Q: The target is subunit RPABC3 of DNA-directed RNA polymerases I, II, and III, from Cuscuta sect. Cleistogrammica: MSNIVFDETFKIVGIDVDGKIYDKVSRIDAKGEDGITDMVLDINSEIYPVFVNKLYRMVLSRTLDLGGSDNHPEGKTISLADKFEYIMHGLLYKVAEESSKVAVYISFGGLQLKLCSAPLNMSKFKLDQRLFLLLRKI

The starting nanobody, numbered sequentially, is: QVQLVESGGGLVQAEGSLRLSCLVSGDVIVILSMGWYRQAPGKQREFVARIQDDGITAYADSVRGRFTISKDNSKKTLYLQMGSLQPEDTAVYYCRLNSIDIYWGQGTQVTVSS

Predicted starting complex, target first:
């Protein structure tokens, strides 16, 4: 269907709760608005600080462009990068079943994402898939 | 200018049914998903149901089996069929559209009496 593999709004519930390992990196814990999804994500917080109790939209996409359904003769596309504040590119290296949920693990040059949700929400993920993570404040 | 207008709310007795509608107007470049959220007095807004552009649906545990989300693309309308309603379902129900941006409707009140 689309190059969007995952799209959810998250509330930040913790930052560096197990202590800070690296000065420029924060590990955030977030809960999806759907009440089902949990996210643990490493970010470059020097460049992109985030705050507890604030909402962020997180999108995982195969590409940075959305092919429009508009018939533009010049072939214009819509760039996700223009609408998001923080972008990383990484590799999905692990898919695991956890109780009644599915967890995926993505590495962005060493910065980690663990995303865990109901299996139906996770159906578009594939092992060895390269994905952009896009993040913006709501 | 995208607008979402909810309708179909009202007062209903427990165990009753309601069907909410959300009309999408304006030029929407892409629809990635649509959904319903609700907010009861004194509580945070909570997820109810979502339908993706490919038809995959998701539901909050509290409504699974009682509510059904659907859409009619020709009418640009999102629906929520609510059955076996209980007083706990009393809330303002909001339509949400996930495009490149996120859009919200104004909300429609659902009140379930004992």
């Amino acid at each position: 269907m689309s190059n969007i593999v995952f799209d959810e709004t998250f509330k930040i519930v913790g930052i560096d709760v197990d202590g800070k390992i690296y000065d420029k990196v924060s590990r955030i814990d977030a809960k999806g608005e759907d009440g089902i999804t949990d996210m643990v994500l490493d970010i470059n917080s020097e460049i992109y600080p985030v705050f507890v109790n604030k909402l962020y939209r997180m999108v995982l996409s195969r590409t940075l462009d959305l092919g429009g359904s508009d018939n533009h003769p010049e072939g214009k596309t819509i760039s996700l990068a223009d609408k998001f504040e923080y972008i990383m590119h990484g590799l999905l290296y692990k898919v695991a079943e956890e109780s009644s949920k599915v967890a995926v693990y993505i590495s962005f040059g060493g910065l980690q994402l663990k995303l865990c949700s109901a299996p139906l929400n996770m159906s578009k993920f594939k092992l060895d898939q390269r994905l952009f993570l896009l993040l913006r404040k709501i | 200018q995208v607008q979402l207008v909810e309708s179909g709310g009202g007062l209903v007795q427990a165990e009753g049914s309601l069907r909410l509608s959300c009309l999408v107007s304006g030029d929407v470049i892409v629809i990635l998903s649509m959904g319903w959220y609700r907010q009861a007095p004194g509580k945070q807004r909570e997820f109810v149901a979502r339908i993706q552009d490919d038809g995959i649906t998701a539901y909050a545990d509290s409504v699974r089996g009682r509510f059904t989300i659907s859409k009619d693309n020709s009418k640009k309308t999102l629906y929520l069929q609510m059955g076996s309603l209980q007083p706990e379902d009393t809330a303002v129900y909001y339509c949400r559209l996930n495009s490149i941006d996120i859009y919200w409707g104004q909300g429609t009140q659902v009140t379930v009496s004992s």

A: All structures and binding outcomes here are computed predictions, not measurements.

Q: The binder's Ile102, in CDR3, rests against target Arg57. Can I102L be regarded as beneficial for binding?

A: Yes, it is predicted to help, and this becomes the working design. Leu102 keeps that contact, perhaps fitting better because it branches farther from the backbone. Elsewhere, binder Tyr37 gains a hydrogen bond to target Glu33, while binder Arg50 loses one to target Asn121.

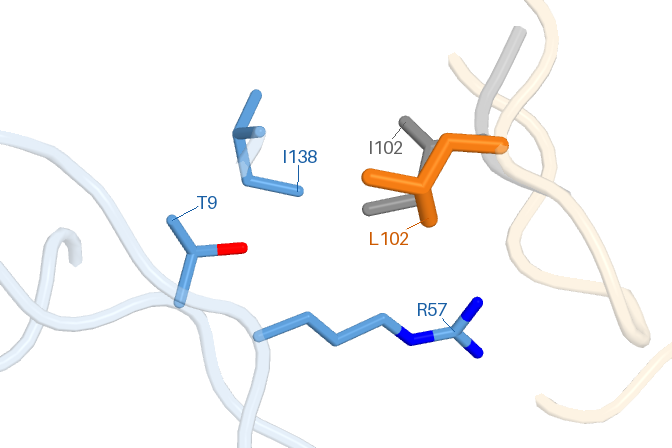
I102L beside target Thr9, Arg57 and Ile138, with the old side chain gray, the new orange and target residues blue. These views use one predicted model apiece and draw its polar contacts as dashes; only those that persist from model to model count as bonds in the text.

Q: Binder Asp27 has no steady partner, Asp54 pairs with target Lys124, and binder Ser99 makes a backbone hydrogen bond with target Arg57. What happens with D27F/D54S/S99G?

A: Predicted binding deteriorates, so the swaps are dropped. Phe27 reaches target Pro73, Ser54 loses the salt bridge, and Gly99 keeps the backbone bond. Glycine may loosen CDR3, but no single swap can be blamed.

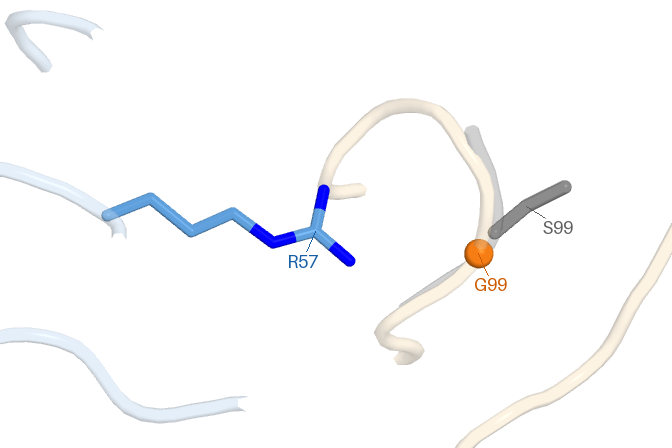
S99G beside target Arg57.

Q: Binder Ile29 lies against target Ile78, while binder Val30 and Ala58 graze target Leu66 and Asn121, respectively. How would you describe the impact of I29A/V30I/A58Q?

A: Positive, by prediction, and all three carry forward. Ala29 retains little contact, but Ile30 meets target Met1, Leu66 and Ile78, and Gln58 hydrogen-bonds to target Asn121. These gains may outweigh losing binder Arg50's salt bridge to target Asp34.

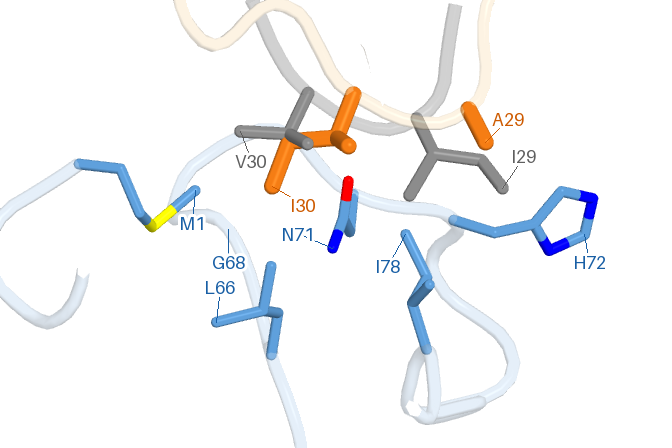
I29A/V30I near target Met1, Leu66, Asn71 and Ile78.

Q: Binder Leu32 touches target Met1 and Ile4, binder Arg50 pairs with target Glu8, and binder Ile56 meets target Leu120. Is L32R/R50Y/I56R expected to increase affinity?

A: No; a large decrease is expected, and the working design stands. No reliable bound arrangement emerges, so new contacts are unknown. Charging two hydrophobic positions while removing a salt bridge is a plausible cause.

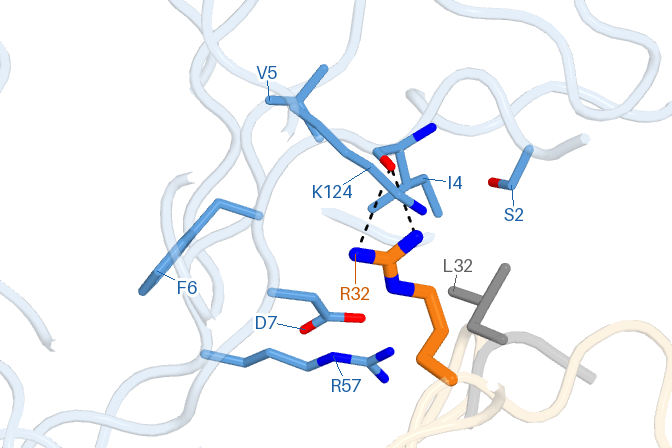
L32R with target Ile4, Asp7 and Arg57.

Q: In CDR1, Ile30 contacts target Met1, Leu66 and Ile78, while binder Leu32 contacts target Met1 and Ile4. Is binding diminished with I30A/L32F?

A: No; modelled binding is enhanced, and both swaps join the working design. Ala30 has no lasting contact, while Phe32 spans target Ile4, Leu66 and Leu80. The ring may cover this hydrophobic patch better, with alanine making room, though neither swap is tested alone.

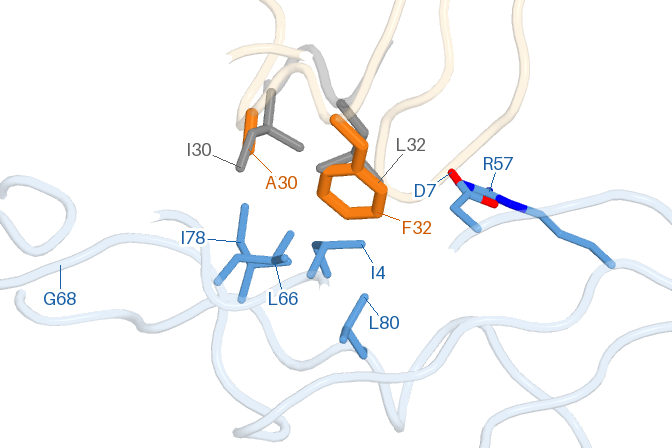
I30A/L32F near target Ile4, Leu66, Ile78 and Leu80.

Q: Binder Phe32 covers that patch, and Thr57 skims target Leu120. Binder Gln58 now hydrogen-bonds to target Asp34 and touches Asn121. How does binding shift, if at all, with F32D/T57Y/Q58N?

A: It shifts sharply downward in the prediction, so this design is set aside. Tyr57 still only skims, and Asn58 hydrogen-bonds to target Asn121. Asp32 gives up target Leu66 and Leu80 and sits near target Asp7, suggesting both lost packing and charge repulsion.

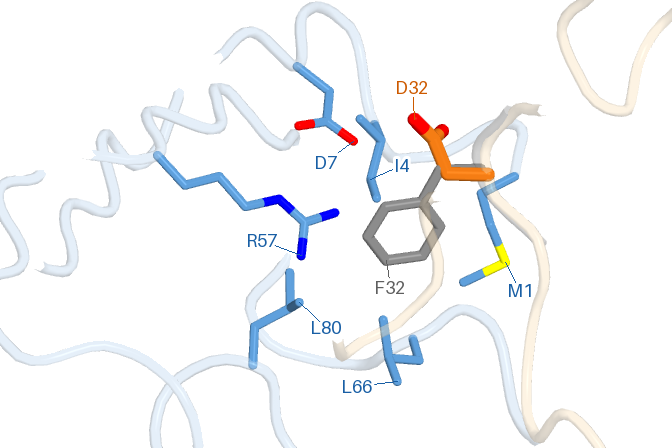
F32D among target Ile4, Asp7, Leu66 and Leu80.

Q: Binder Arg50 pairs with target Glu8, and binder Leu102 leans on target Arg57. Can R50K/L102H be regarded as beneficial?

A: No, it is predicted to be strongly detrimental and is dropped. Lys50 keeps the salt bridge and His102 hydrogen-bonds to target Arg57, while binder Asn98 loses its bond to target Asp7. These contacts do not explain so large a decline.

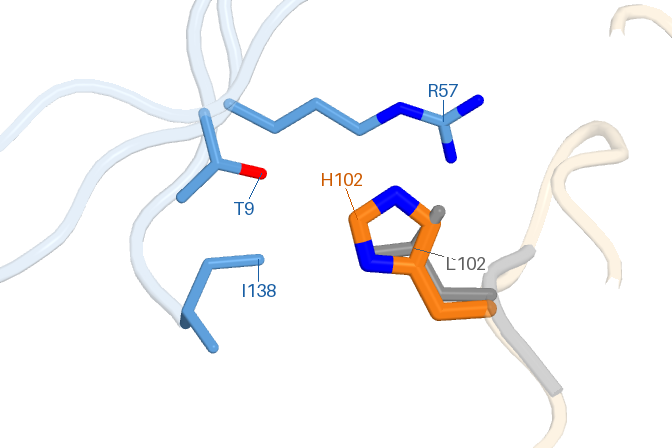
L102H beside target Thr9, Arg57 and Ile138.

Q: What happens when that same leucine against target Arg57 is swapped alone, as L102D?

A: Computed binding deteriorates greatly, so leucine stays. Asp102 forms salt bridges with target Arg57 and Arg136, while binder Asp101 loses its own to Arg136. The new pairs may not repay the cost of stripping water from a carboxylate.

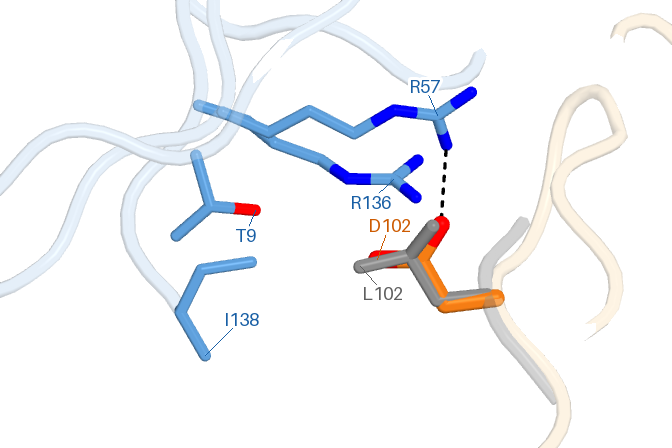
L102D near target Arg57 and Arg136.

Q: Binder Asn98 hydrogen-bonds to target Asp7, and binder Leu102 still meets target Arg57. How would you describe the impact of N98D/L102V?

A: Strongly negative, by prediction, so neither is kept. Val102 maintains the contact, but Asp98 puts a negative charge beside target Asp7. Repulsion and valine's shorter reach could both contribute.

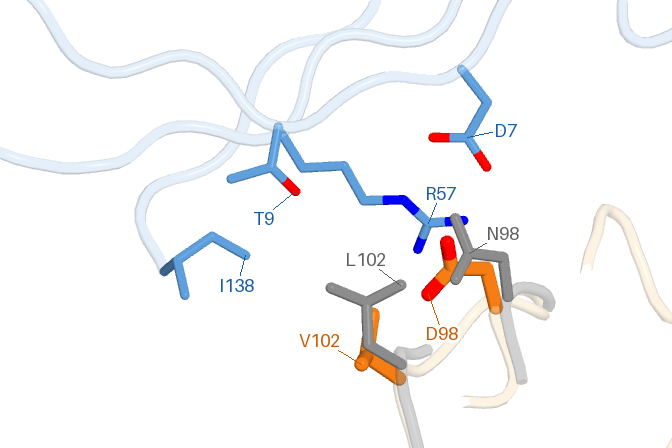
N98D/L102V with target Asp7, Thr9 and Arg57.

Q: Binder Asp101 forms salt bridges with target Lys83 and Arg136. Is D101I expected to increase affinity?

A: No; little change is expected, and aspartate stays. Ile101 lies against target Lys83, so nonpolar contact may offset the lost bridges, or they may contribute little.

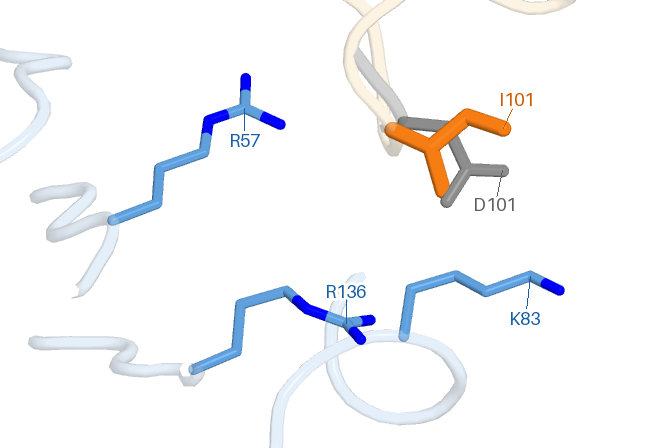
D101I near target Lys83 and Arg136.

Q: Binder Ile56 brushes target Leu120, Ser123 and Lys124, and binder Asn98 bonds to target Asp7. Is binding diminished with I56P/N98F?

A: No, predicted binding is about level, and the working design is unchanged. Pro56 has no steady contact, while Phe98 settles against target Thr9, possibly compensating for the missing hydrogen bond.

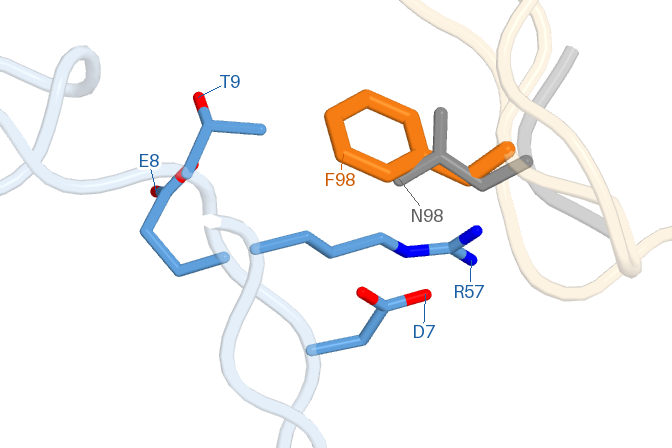
N98F beside target Asp7, Glu8 and Thr9.

Q: Binder Gln58 engages target Asp34 and Asn121, and binder Arg96 pairs with target Glu33. How does binding shift with Q58Y/R96H?

A: The prediction shifts far downward, and both swaps are discarded. Tyr58 touches target Ile36, Ala118 and Asn121 but lacks the hydrogen bond to Asp34, and His96 finds no stable partner. Losing both links to this acidic loop may be the cause.

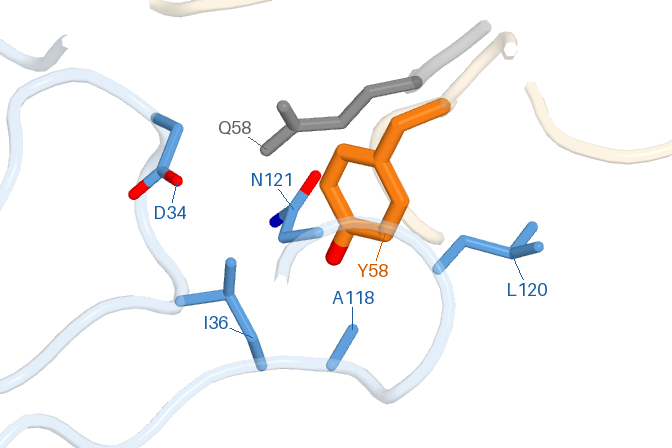
Q58Y among target Asp34, Ile36, Ala118 and Asn121.

Q: Binder Ile100 touches target Leu66, Leu80 and Lys83, with a backbone hydrogen bond to Arg57. Can I100F be regarded as beneficial?

A: No, it is predicted to be inconsequential, so isoleucine stays. Phe100 preserves those contacts and adds target Ile78, suggesting that either hydrophobic side chain is sufficient.

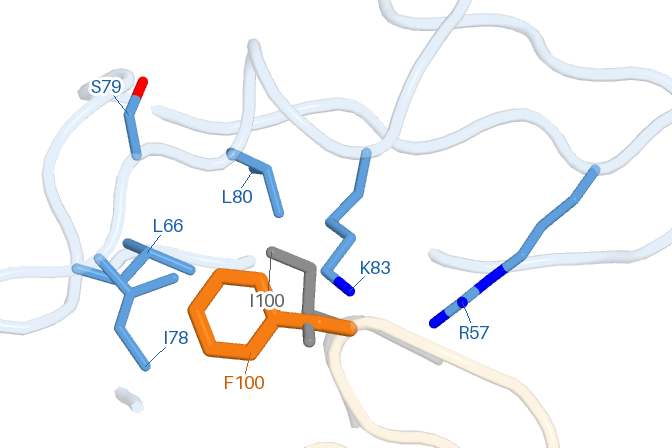
I100F near target Leu66, Ile78, Leu80 and Lys83.

Q: Binder Ala29 grazes target Ile78, binder Phe32 covers the hydrophobic patch, and Leu102 meets target Arg57. What happens with A29I/F32T/L102I?

A: Modelled binding deteriorates steeply, and the working design stands. Ile29 and Ile102 rest on those same partners. Thr32 hydrogen-bonds to target Asp7 but misses Leu66 and Leu80. Uncovering the patch probably hurts, as may undoing the earlier I102L gain.

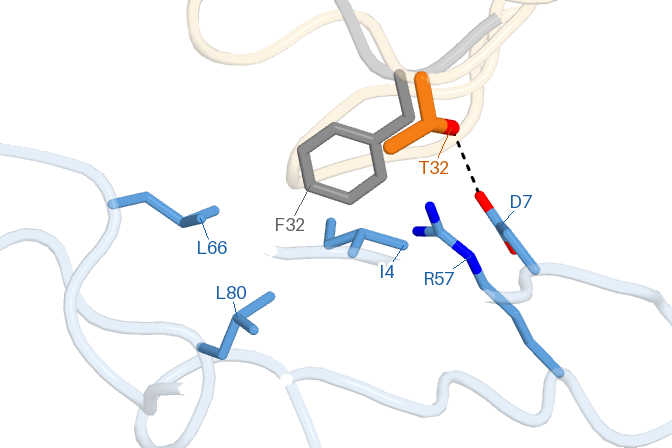
F32T with target Ile4, Asp7, Leu66 and Leu80.

Q: Asp53, in CDR2, has no consistent target contact. How would you describe the impact of D53E?

A: Negligible, by prediction, so it is not adopted. Glu53 only brushes target Ser2, probably too peripheral a contact to matter.

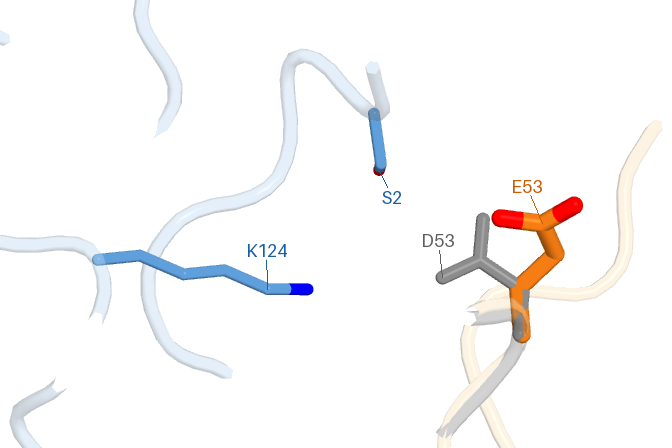
D53E near target Ser2 and Lys124.

Q: Binder Asp54 forms a salt bridge with target Lys124. Is D54Y expected to increase affinity?

A: No; essentially no change is expected, and aspartate remains. Tyr54 lies against that lysine, which loses its hydrogen bond to binder Gln52. Ring packing may substitute for the polar contacts.

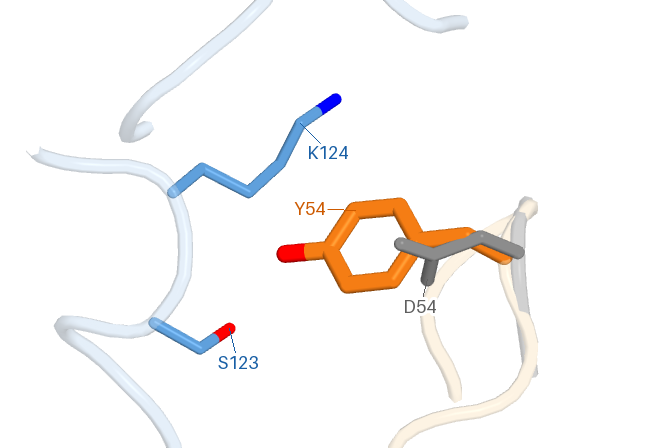
D54Y beside target Ser123 and Lys124.

Q: Which design is best overall?

A: The one carrying I29A/V30A/L32F/A58Q/I102L, predicted to bind far better than the start, with a confidently modelled interface: QVQLVESGGGLVQAEGSLRLSCLVSGDVAAIFSMGWYRQAPGKQREFVARIQDDGITQYADSVRGRFTISKDNSKKTLYLQMGSLQPEDTAVYYCRLNSIDLYWGQGTQVTVSS

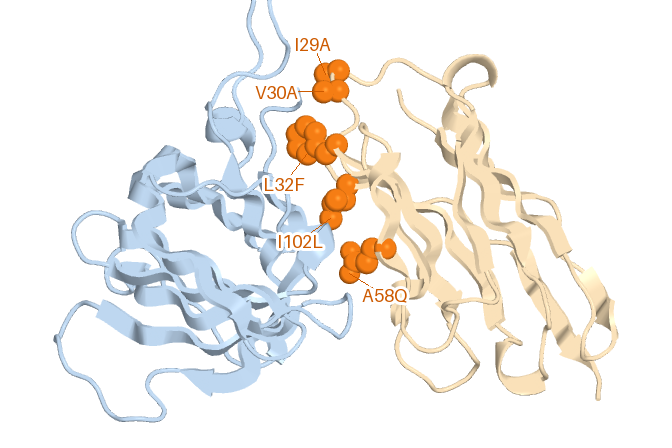
The final complex, with the target pale blue, the binder pale orange and the changed side chains as orange spheres.

Q: What does this target want from a binder?

A: The predictions favor hydrophobic cover for target Ile4, Leu66 and Leu80, using phenylalanine at binder position 32 and isoleucine or phenylalanine at 100. At target Arg57, they favor binder Leu102 alongside backbone hydrogen bonds from positions 99 and 100. Around these, binder Arg50, Gln58 and Arg96 supply positive or hydrogen-bonding partners for target Glu8, Asp34 and Glu33, respectively, though the evidence for these three and for Phe32 comes from combined swaps.

Binder positions 53, 54 and 101 each tolerate a swap, as do 56 and 98 together. The predictions disfavor designs with acidic side chains near target Asp7, polar or charged residues at binder position 32, or aspartate at 102, even when it adds salt bridges.